# Fitting a helical minibinder to a DinB family protein

Binding this site on a DinB family protein from Flavobacteriaceae means covering a long stretch of leucines, isoleucines and aromatic rings that is edged with lysines and acidic residues. Burying the greasy surface pays, but any polar group buried along with it needs a partner to replace the water it loses.

The binder has 70 residues and lays its long first helix across the site. Its replacements were chosen by a script, and each variant is compared with the working design, the best one up to that point. Nothing here was measured: the structures are predictions, and the outcomes are computed from them.

Target sequence: MRNTSGKLAVFCIYHICITQKDLLNYCTKKNYTAPSWPEDYWPKSKAPDSEKEWQELKNQFEQTQKSLIALLKKEETDLLQPVASTKKHSLLREIGLVIEHNAYHGGQLVILLRLLGVIEN

Starting binder sequence: MPKKTEKEKLAEFLWLLLELIKARARYLFVPVEPLLKGSQDEKERRKVRKARRKYKRRARKIIRKIRALQ

Predicted complex (target, then binder):
């Protein structure tokens, strides 16, 4: 039970990381094709099996967040202009999606951790 | 001394929200490590509580900066 529930929490974190990295790429890469398949938005079924994989996931989360913040801090950045991969979607729109998605799944993670008894009420 | 434009104010608000997300993620991620190890020893639990207090304080500082924005 504990190993399975711990893997579910890591899957949730993995999903957050995949999605925000996808959104960063969407904002910064001209040739980026955003995934269009709902089925491909889920992480692979195998969870990180090692401390090294877990640390890499945390590092990826941090690097993606730092890159998004740096993008917003650039003087030449215009929030209302389209991002690199499209003529339709502004940086403001994509940052809003990052914030909403993190808050949504962050709430799920809080509930999971409380049900598992690893954080107190 | 130039005043911040509305776009600059909005950008600052947004990157502070991302900083808040980062701080909150850290105190949510810390308790996951003992779960993955299967560890329940008191030394590890104490480290988790200490780390969570640190990240909660950082989150509160960021919230105060957001509330102080004009």
């Amino acid at each position: 039970m504990r190993n399975t529930s711990g893997k579910l929490a890591v899957f949730c974190i993995y999903h957050i990381c995949i999605t925000q990295k996808d959104l960063l790429n969407y904002c910064t890469k001209k040739n980026y094709t955003a995934p269009s398949w709902p089925e491909d938005y889920w992480p692979k079924s195998k969870a990180p099996d090692s401390e090294k994989e877990w640390q890499e996931l945390k590092n990826q989360f941090e690097q993606t967040q730092k890159s998004l913040i740096a993008l917003l801090k650039k003087e030449e950045t215009d929030l209302l202009q389209p991002v690199a991969s499209t003529k339709k979607h502004s940086l403001l729109r994509e940052i809003g999606l990052v914030i909403e998605h993190n808050a949504y799944h962050g709430g799920q993670l809080v509930i999971l951790l409380r049900l598992l008894g690893v954080i107190e009420n | 001394m130039p005043k911040k434009t509305e776009k600059e104010k909005l950008a600052e608000f947004l990157w502070l929200l991302l900083e808040l997300i980062k701080a909150r993620a850290r105190y949510l991620f810390v308790p996951v490590e003992p779960l993955l190890k299967g560890s329940q020893d008191e030394k590890e639990r104490r480290k988790v509580r200490k780390a969570r207090r640190k990240y909660k304080r950082r989150a509160r500082k960021i919230i105060r900066k957001i509330r102080a924005l004009q």

## 1. L18->M + E19->L

This pair is predicted to diminish binding. Binder L18, on the first helix, rests against target L68 and I69, and methionine extends that reach to V98 and I99. Leucine at 19 touches target I69, as the glutamate did. Meanwhile, binder W15 loses target I69 and binder K22 loses target E62. The new contacts may not repay those losses, though neither replacement can be singled out. The starting design stays.

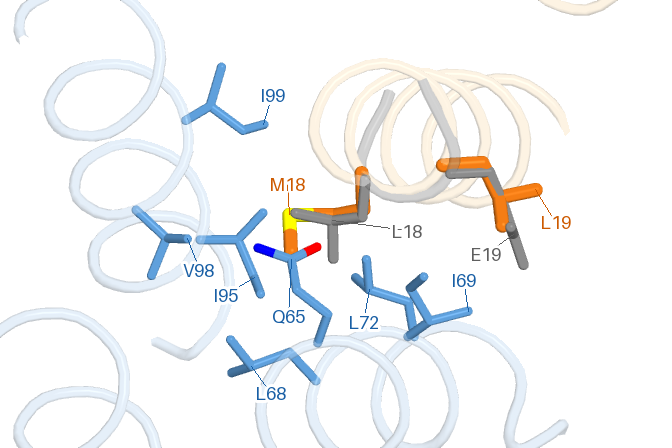
L18->M + E19->L near target L68, I69, V98 and I99, with old side chains in gray, new ones in orange and target residues in blue. Only one of the repeated predictions is pictured each time, with dashes for its possible hydrogen bonds; only those that persist from model to model count as bonds in the text.

## 2. A11->S

Serine at 11 scores about level with the working design. Both side chains are small and only graze target L72 and L79, so the added hydroxyl seems to find nothing to do. Binder K7 loses its salt bridge to target D78 at no evident cost. Alanine is retained.

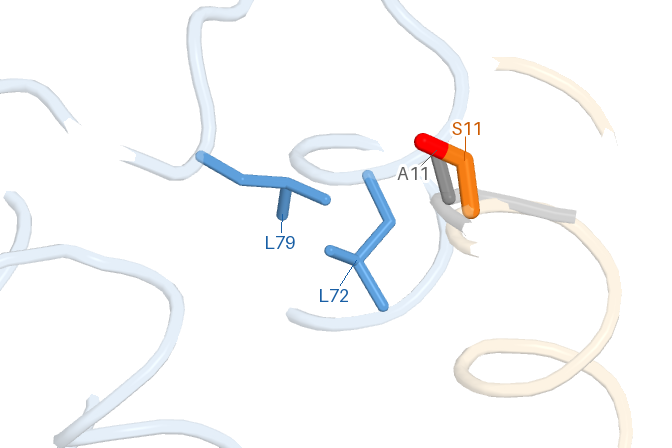
A11->S beside target L72 and L79.

## 3. K22->Y

Tyrosine at 22 is predicted to boost binding. Midway along the first helix, the lysine touched only target E62, whereas the ring lies against F61, E62 and Q65. A broad, uncharged side chain probably covers this partly polar surface more effectively. The gain comes even though binder R26 gives up its salt bridge to target E62 and approaches the like charge of target K58. Y22 joins the working design.

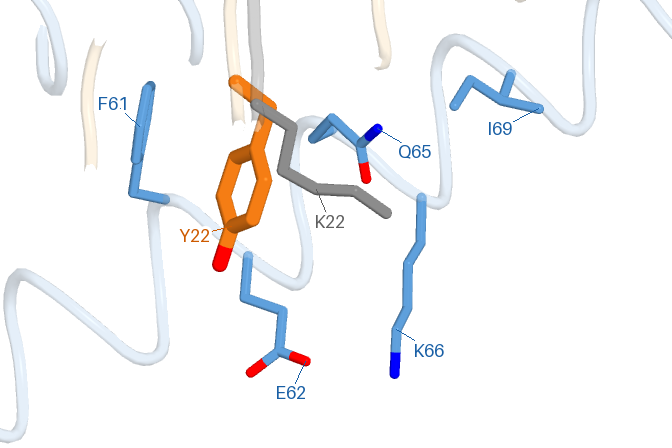
K22->Y with target F61, E62 and Q65.

## 4. Y22->D

Aspartate at the same position ranks far worse. Of the tyrosine's target partners, it keeps only Q65. It likely offers too little nonpolar surface, and it puts a negative charge near target E62. Binder R26 recovers its salt bridge to that glutamate, which does not rescue the variant. Tyrosine stays.

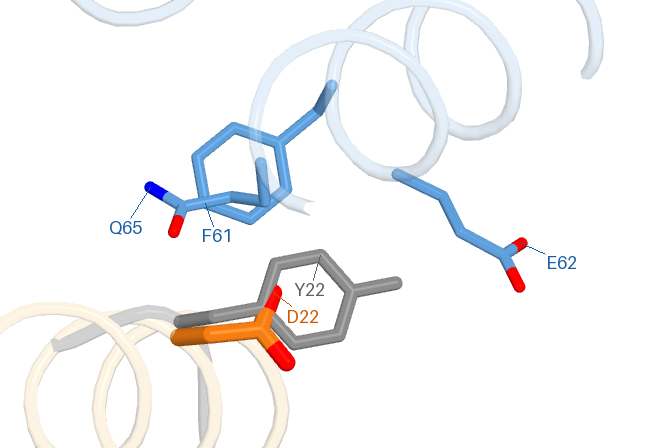
Y22->D with target F61, E62 and Q65.

## 5. L18->Y + K37->E

This combination scores far below the working design. Binder L18 had been seated against target L68 and I69, while binder K37 only brushed target E51. The variant cannot be placed reliably on the target, so there are no new contacts to interpret. Crowding by the tyrosine and repulsion between the glutamates are both possible. Neither replacement is kept.

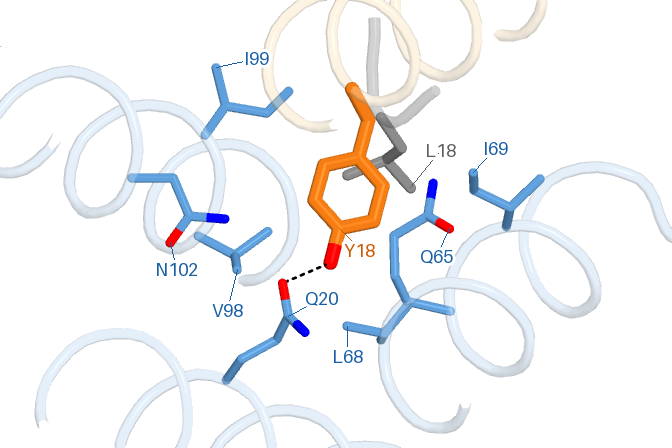
L18->Y amid target Q65, L68, I69, V98 and I99.

## 6. L17->Q + L35->F

Together these are predicted to weaken binding. Glutamine at 17 still meets target I99, as leucine did. Near the far end of the helix, phenylalanine at 35 keeps target V118 and adds L116. A polar amide against isoleucine is a plausible cost, but the ring could also contribute. Both leucines remain.

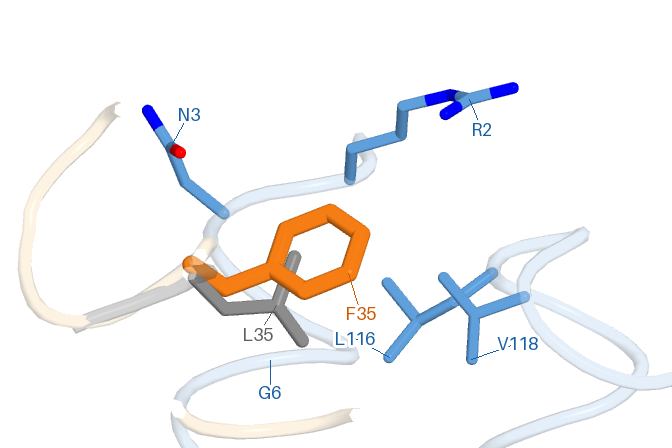
L35->F near target L116 and V118.

## 7. W15->M + F29->Y

The variant ranks much worse than the working design. Methionine at 15 keeps the tryptophan's target partners, I69, L72 and K73, with a slimmer side chain. Binder F29 sits in a largely nonpolar pocket of target I13, C17, W54, F61 and L109, and tyrosine loses C17 and L109. Its hydroxyl may be unwelcome there, although the loss of the tryptophan ring could matter too. The pair is dropped.

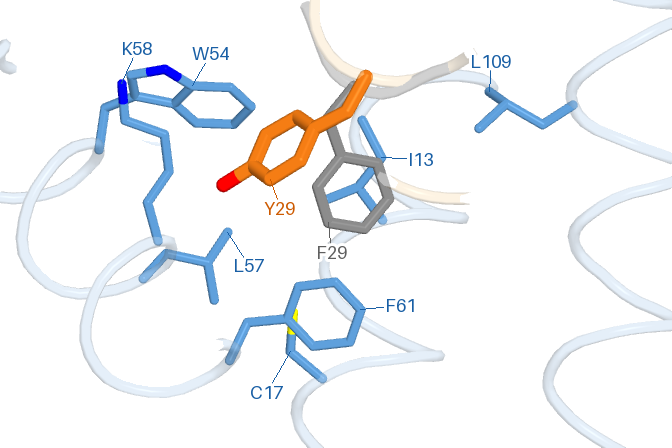
F29->Y among target I13, C17, W54, F61 and L109.

## 8. P31->G + L35->I

These replacements leave predicted binding essentially unchanged. Binder P31 touched target V118 and I119, while glycine hardly reaches V118. Isoleucine at 35 holds target V118 and picks up L116, and binder R52 gains a hydrogen bond to the V118 backbone. Losses and gains may cancel, and the working design stands.

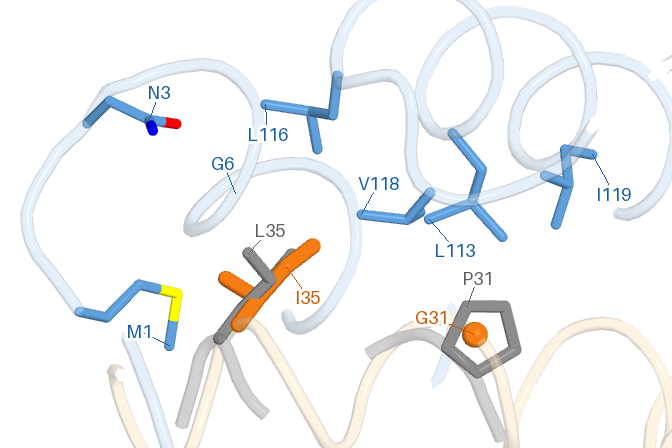
P31->G + L35->I near target L116, V118 and I119.

## 9. L14->I + P31->I

With both isoleucines, the binder scores below the working design. Binder L14 nestled among target L72, L79 and I95, but isoleucine trades L72 and L79 for L92. At 31, isoleucine adds target L113 to the proline's V118 and I119. Branching close to the backbone may suit position 14 poorly, though the pairing leaves that open. Neither is carried forward.

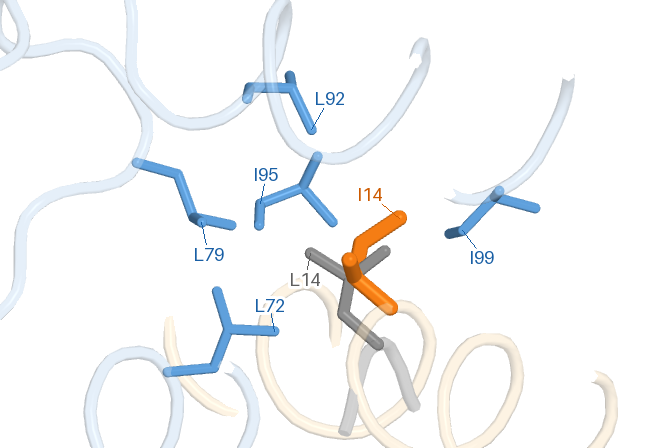
L14->I among target L72, L79, L92 and I95.

## 10. L28->I

This single replacement is predicted to diminish binding sharply. Binder L28 lies along a target helix, meeting G106, L109, V110 and L113. Isoleucine keeps the others but lets go of L113. Since the two side chains are equal in size and similarly greasy, shape is the likely cause: leucine carries its branch farther from the backbone. L28 stays.

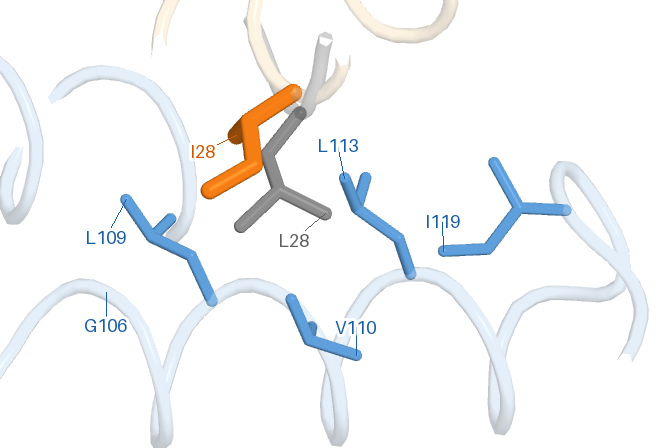
L28->I against target G106, L109, V110 and L113.

## 11. K7->Q + A11->K

This pair is predicted to strengthen binding. Near the start of the helix, binder K7 had no consistent partner and A11 only skimmed target L72 and L79. Now glutamine hydrogen-bonds to target D78 and the backbone of L79. The new lysine lies along target T77 and L79 and bonds to the backbone of K74, E75 and T77.

Loops often leave backbone carbonyls exposed, and long side chains with hydrogen-bond donors are well suited to reach them. Both replacements enter the working design, with the credit undivided.

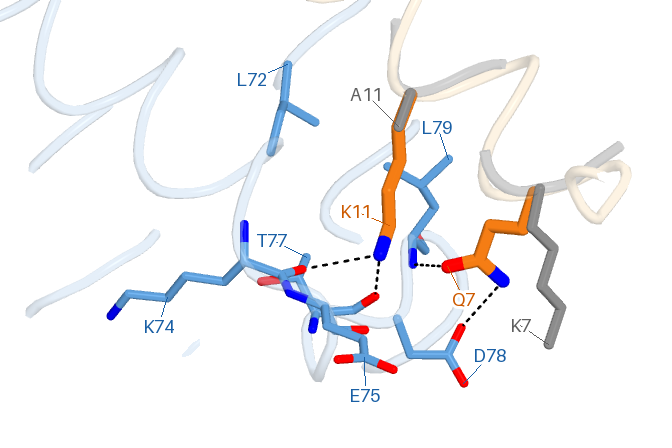
K7->Q + A11->K beside target K74, E75, T77, D78 and L79.

## 12. K11->A + E33->D

The variant scores well below the working design, by a large margin. Alanine forfeits the lysine's bonds to the target K74, E75 and T77 backbone, and binder Q7 sits less snugly against target D78 and L79. Aspartate at 33 preserves the glutamate's hydrogen bond to target W54 and salt bridge to K58. That points toward position 11 as the cause without proving it. K11 and E33 are retained.

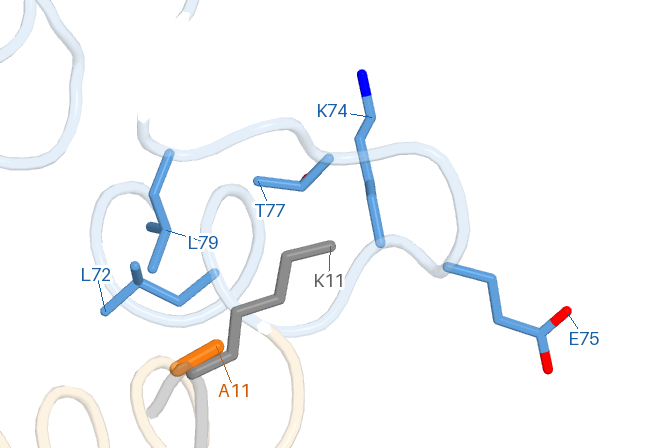
K11->A beside target K74, E75, T77 and L79.

## 13. A25->F

Phenylalanine at 25 ranks worse. The alanine touched only target F61, and the ring adds I16, N102, G106 and L109. Its binder neighbors, however, lose target contacts: R26 with F61, L28 with G106, and F29 with C17. The ring seems to take up room they were using, so a longer list of partners need not mean a better fit. Alanine stays.

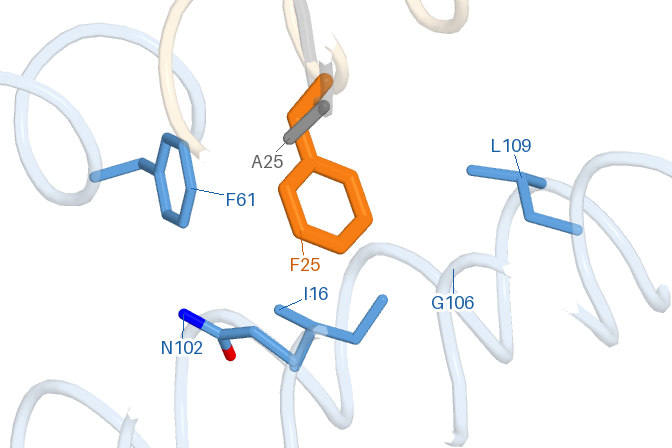
A25->F among target I16, F61, N102, G106 and L109.

## 14. Y22->I + R52->K

This variant scores above the working design. Isoleucine at 22 keeps only target Q65 of the tyrosine's partners, but binder I21 now reaches target F61 and binder L18 reaches target I99. On the second helix, R52 had leaned on target I119, and lysine instead hydrogen-bonds to the backbone of N121 in the target's tail. A compact nonpolar residue at 22 may let its neighbors settle, or the new bond may be what helps. Both replacements are carried forward.

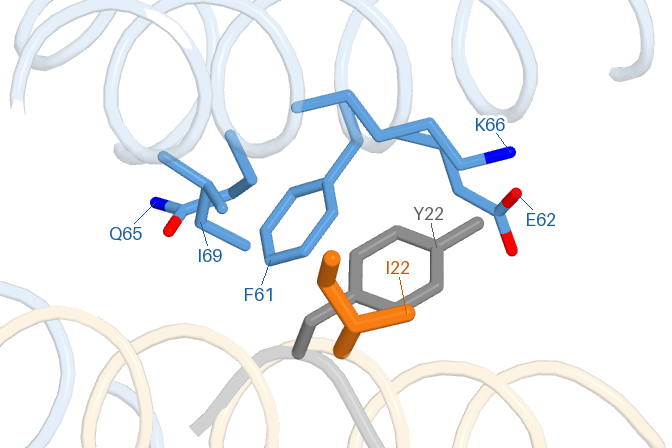
Y22->I with target F61, E62 and Q65.

## 15. F29->Y + G38->I

These two are predicted to weaken binding greatly. Tyrosine at 29 keeps target W54 and K58 and hydrogen-bonds to E62, but abandons I13 and F61. In the binder's loop, G38 scarcely touched target R2, and isoleucine meets W54 instead. As in variant 7, tyrosine gives up part of the nonpolar pocket, although replacing a flexible loop glycine could also be costly. Both are discarded.

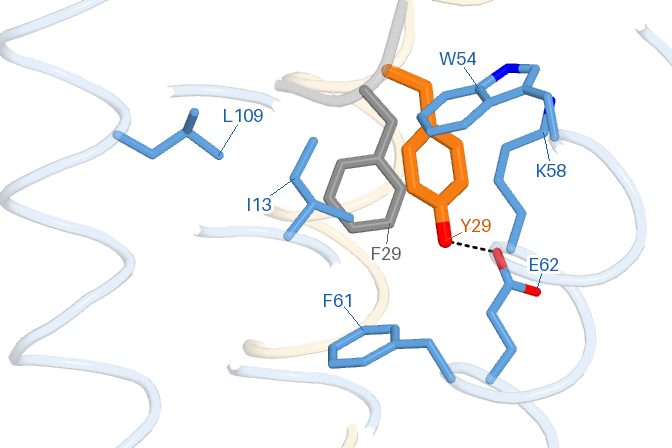
F29->Y among target I13, W54, K58, F61 and E62.

## 16. Y27->I

Isoleucine at 27 ranks far below the working design. Binder Y27 rested against target I119, while the shorter side chain makes no lasting contact. Binder V48, on the second helix, loses I119 as well. The ring probably helps hold the target's tail against both binder helices. Tyrosine is kept.

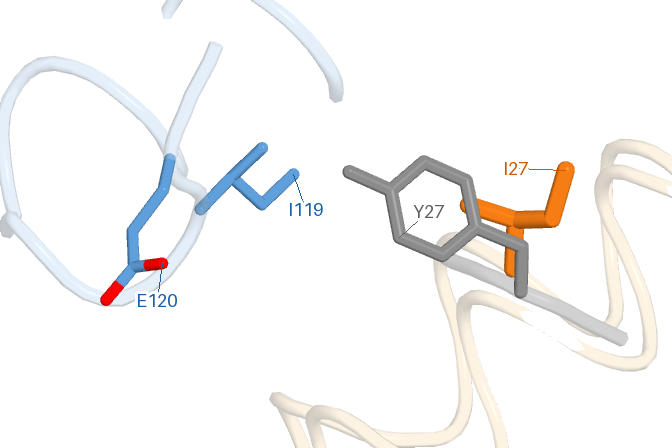
Y27->I near target I119 and E120.

## 17. E19->D + L28->Y

A large drop in binding is predicted for this pair. Aspartate at 19 is barely long enough to touch target I69, which the glutamate lay against. Tyrosine at 28 keeps target V110 but swaps L109 and L113 for I119. The target's tail also slips from binder V48 and K52. Together with variant 10, this suggests that position 28 is particular about shape, though aspartate may share the blame. The working design is unchanged.

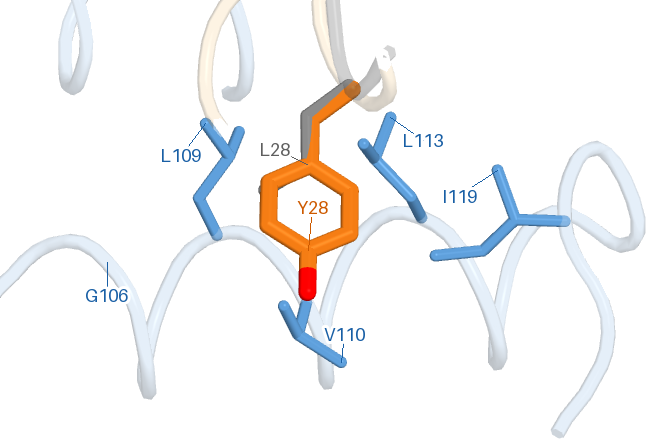
L28->Y near target L109, V110, L113 and I119.

## 18. L18->M + I22->W

This combination scores below the working design. Methionine at 18 adds target V98 to the leucine's L68, I69 and I99. Tryptophan at 22 spreads from target Q65 onto F61, E62 and K66, while binder I21 loses target F61 and binder E19 loses target I69. The larger ring may displace its neighbors, but methionine at 18 also appeared in the lower-scoring variant 1, so the cause is unresolved. Neither is adopted.

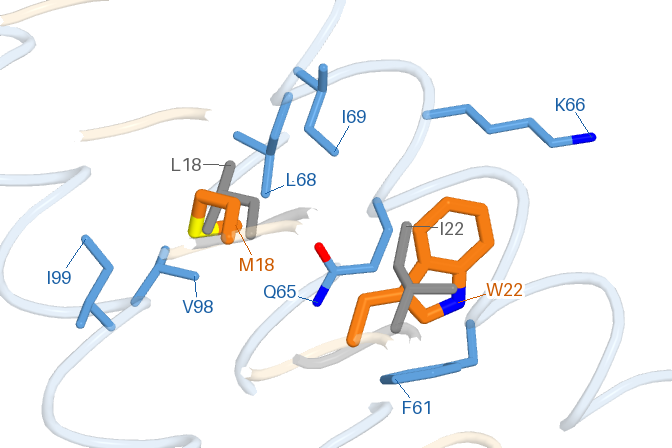
L18->M + I22->W near target F61, Q65, K66, L68, I69, V98 and I99.

## What this target wants from a binder

The best design overall is variant 14, which differs from the start by K7->Q + A11->K + K22->I + R52->K. It ranks far better than the starting binder, and its interface is predicted with confidence.

Final binder sequence: MPKKTEQEKLKEFLWLLLELIIARARYLFVPVEPLLKGSQDEKERRKVRKAKRKYKRRARKIIRKIRALQ

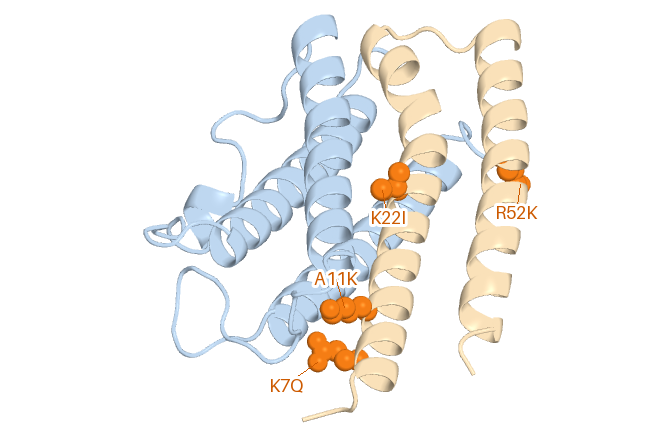
The whole final complex, with the target in pale blue, the binder in pale orange and the side chains that differ from the start as orange spheres.

The predictions favor a continuous nonpolar face along the first helix. Binder L10, L14, W15, L17, L18 and I21 cover the surface formed by target L68, I69, L72, L79, L92, I95 and I99. Farther along, they favor small A25 against target F61, L28 reaching target L113, and the ring of F29 beside target I13, W54 and F61. Position 22 does best uncharged, as tyrosine or, alongside K52, as isoleucine.

At the ends of the site, the favored designs engage the target's loops. Binder Q7 and K11 supply hydrogen bonds to the target from K74 to L79, while binder Y27, V48 and K52 hold its tail at I119 and N121.

The clearest things to avoid, each tested alone, are aspartate at 22, phenylalanine at 25 and isoleucine at 27 or 28. Tyrosine at 29 and methionine at 18 also look unfavorable, though they were tried only in pairs. Overall, the predictions favor side chains that match the local shape and give the loop backbone hydrogen-bond partners over those that simply add bulk.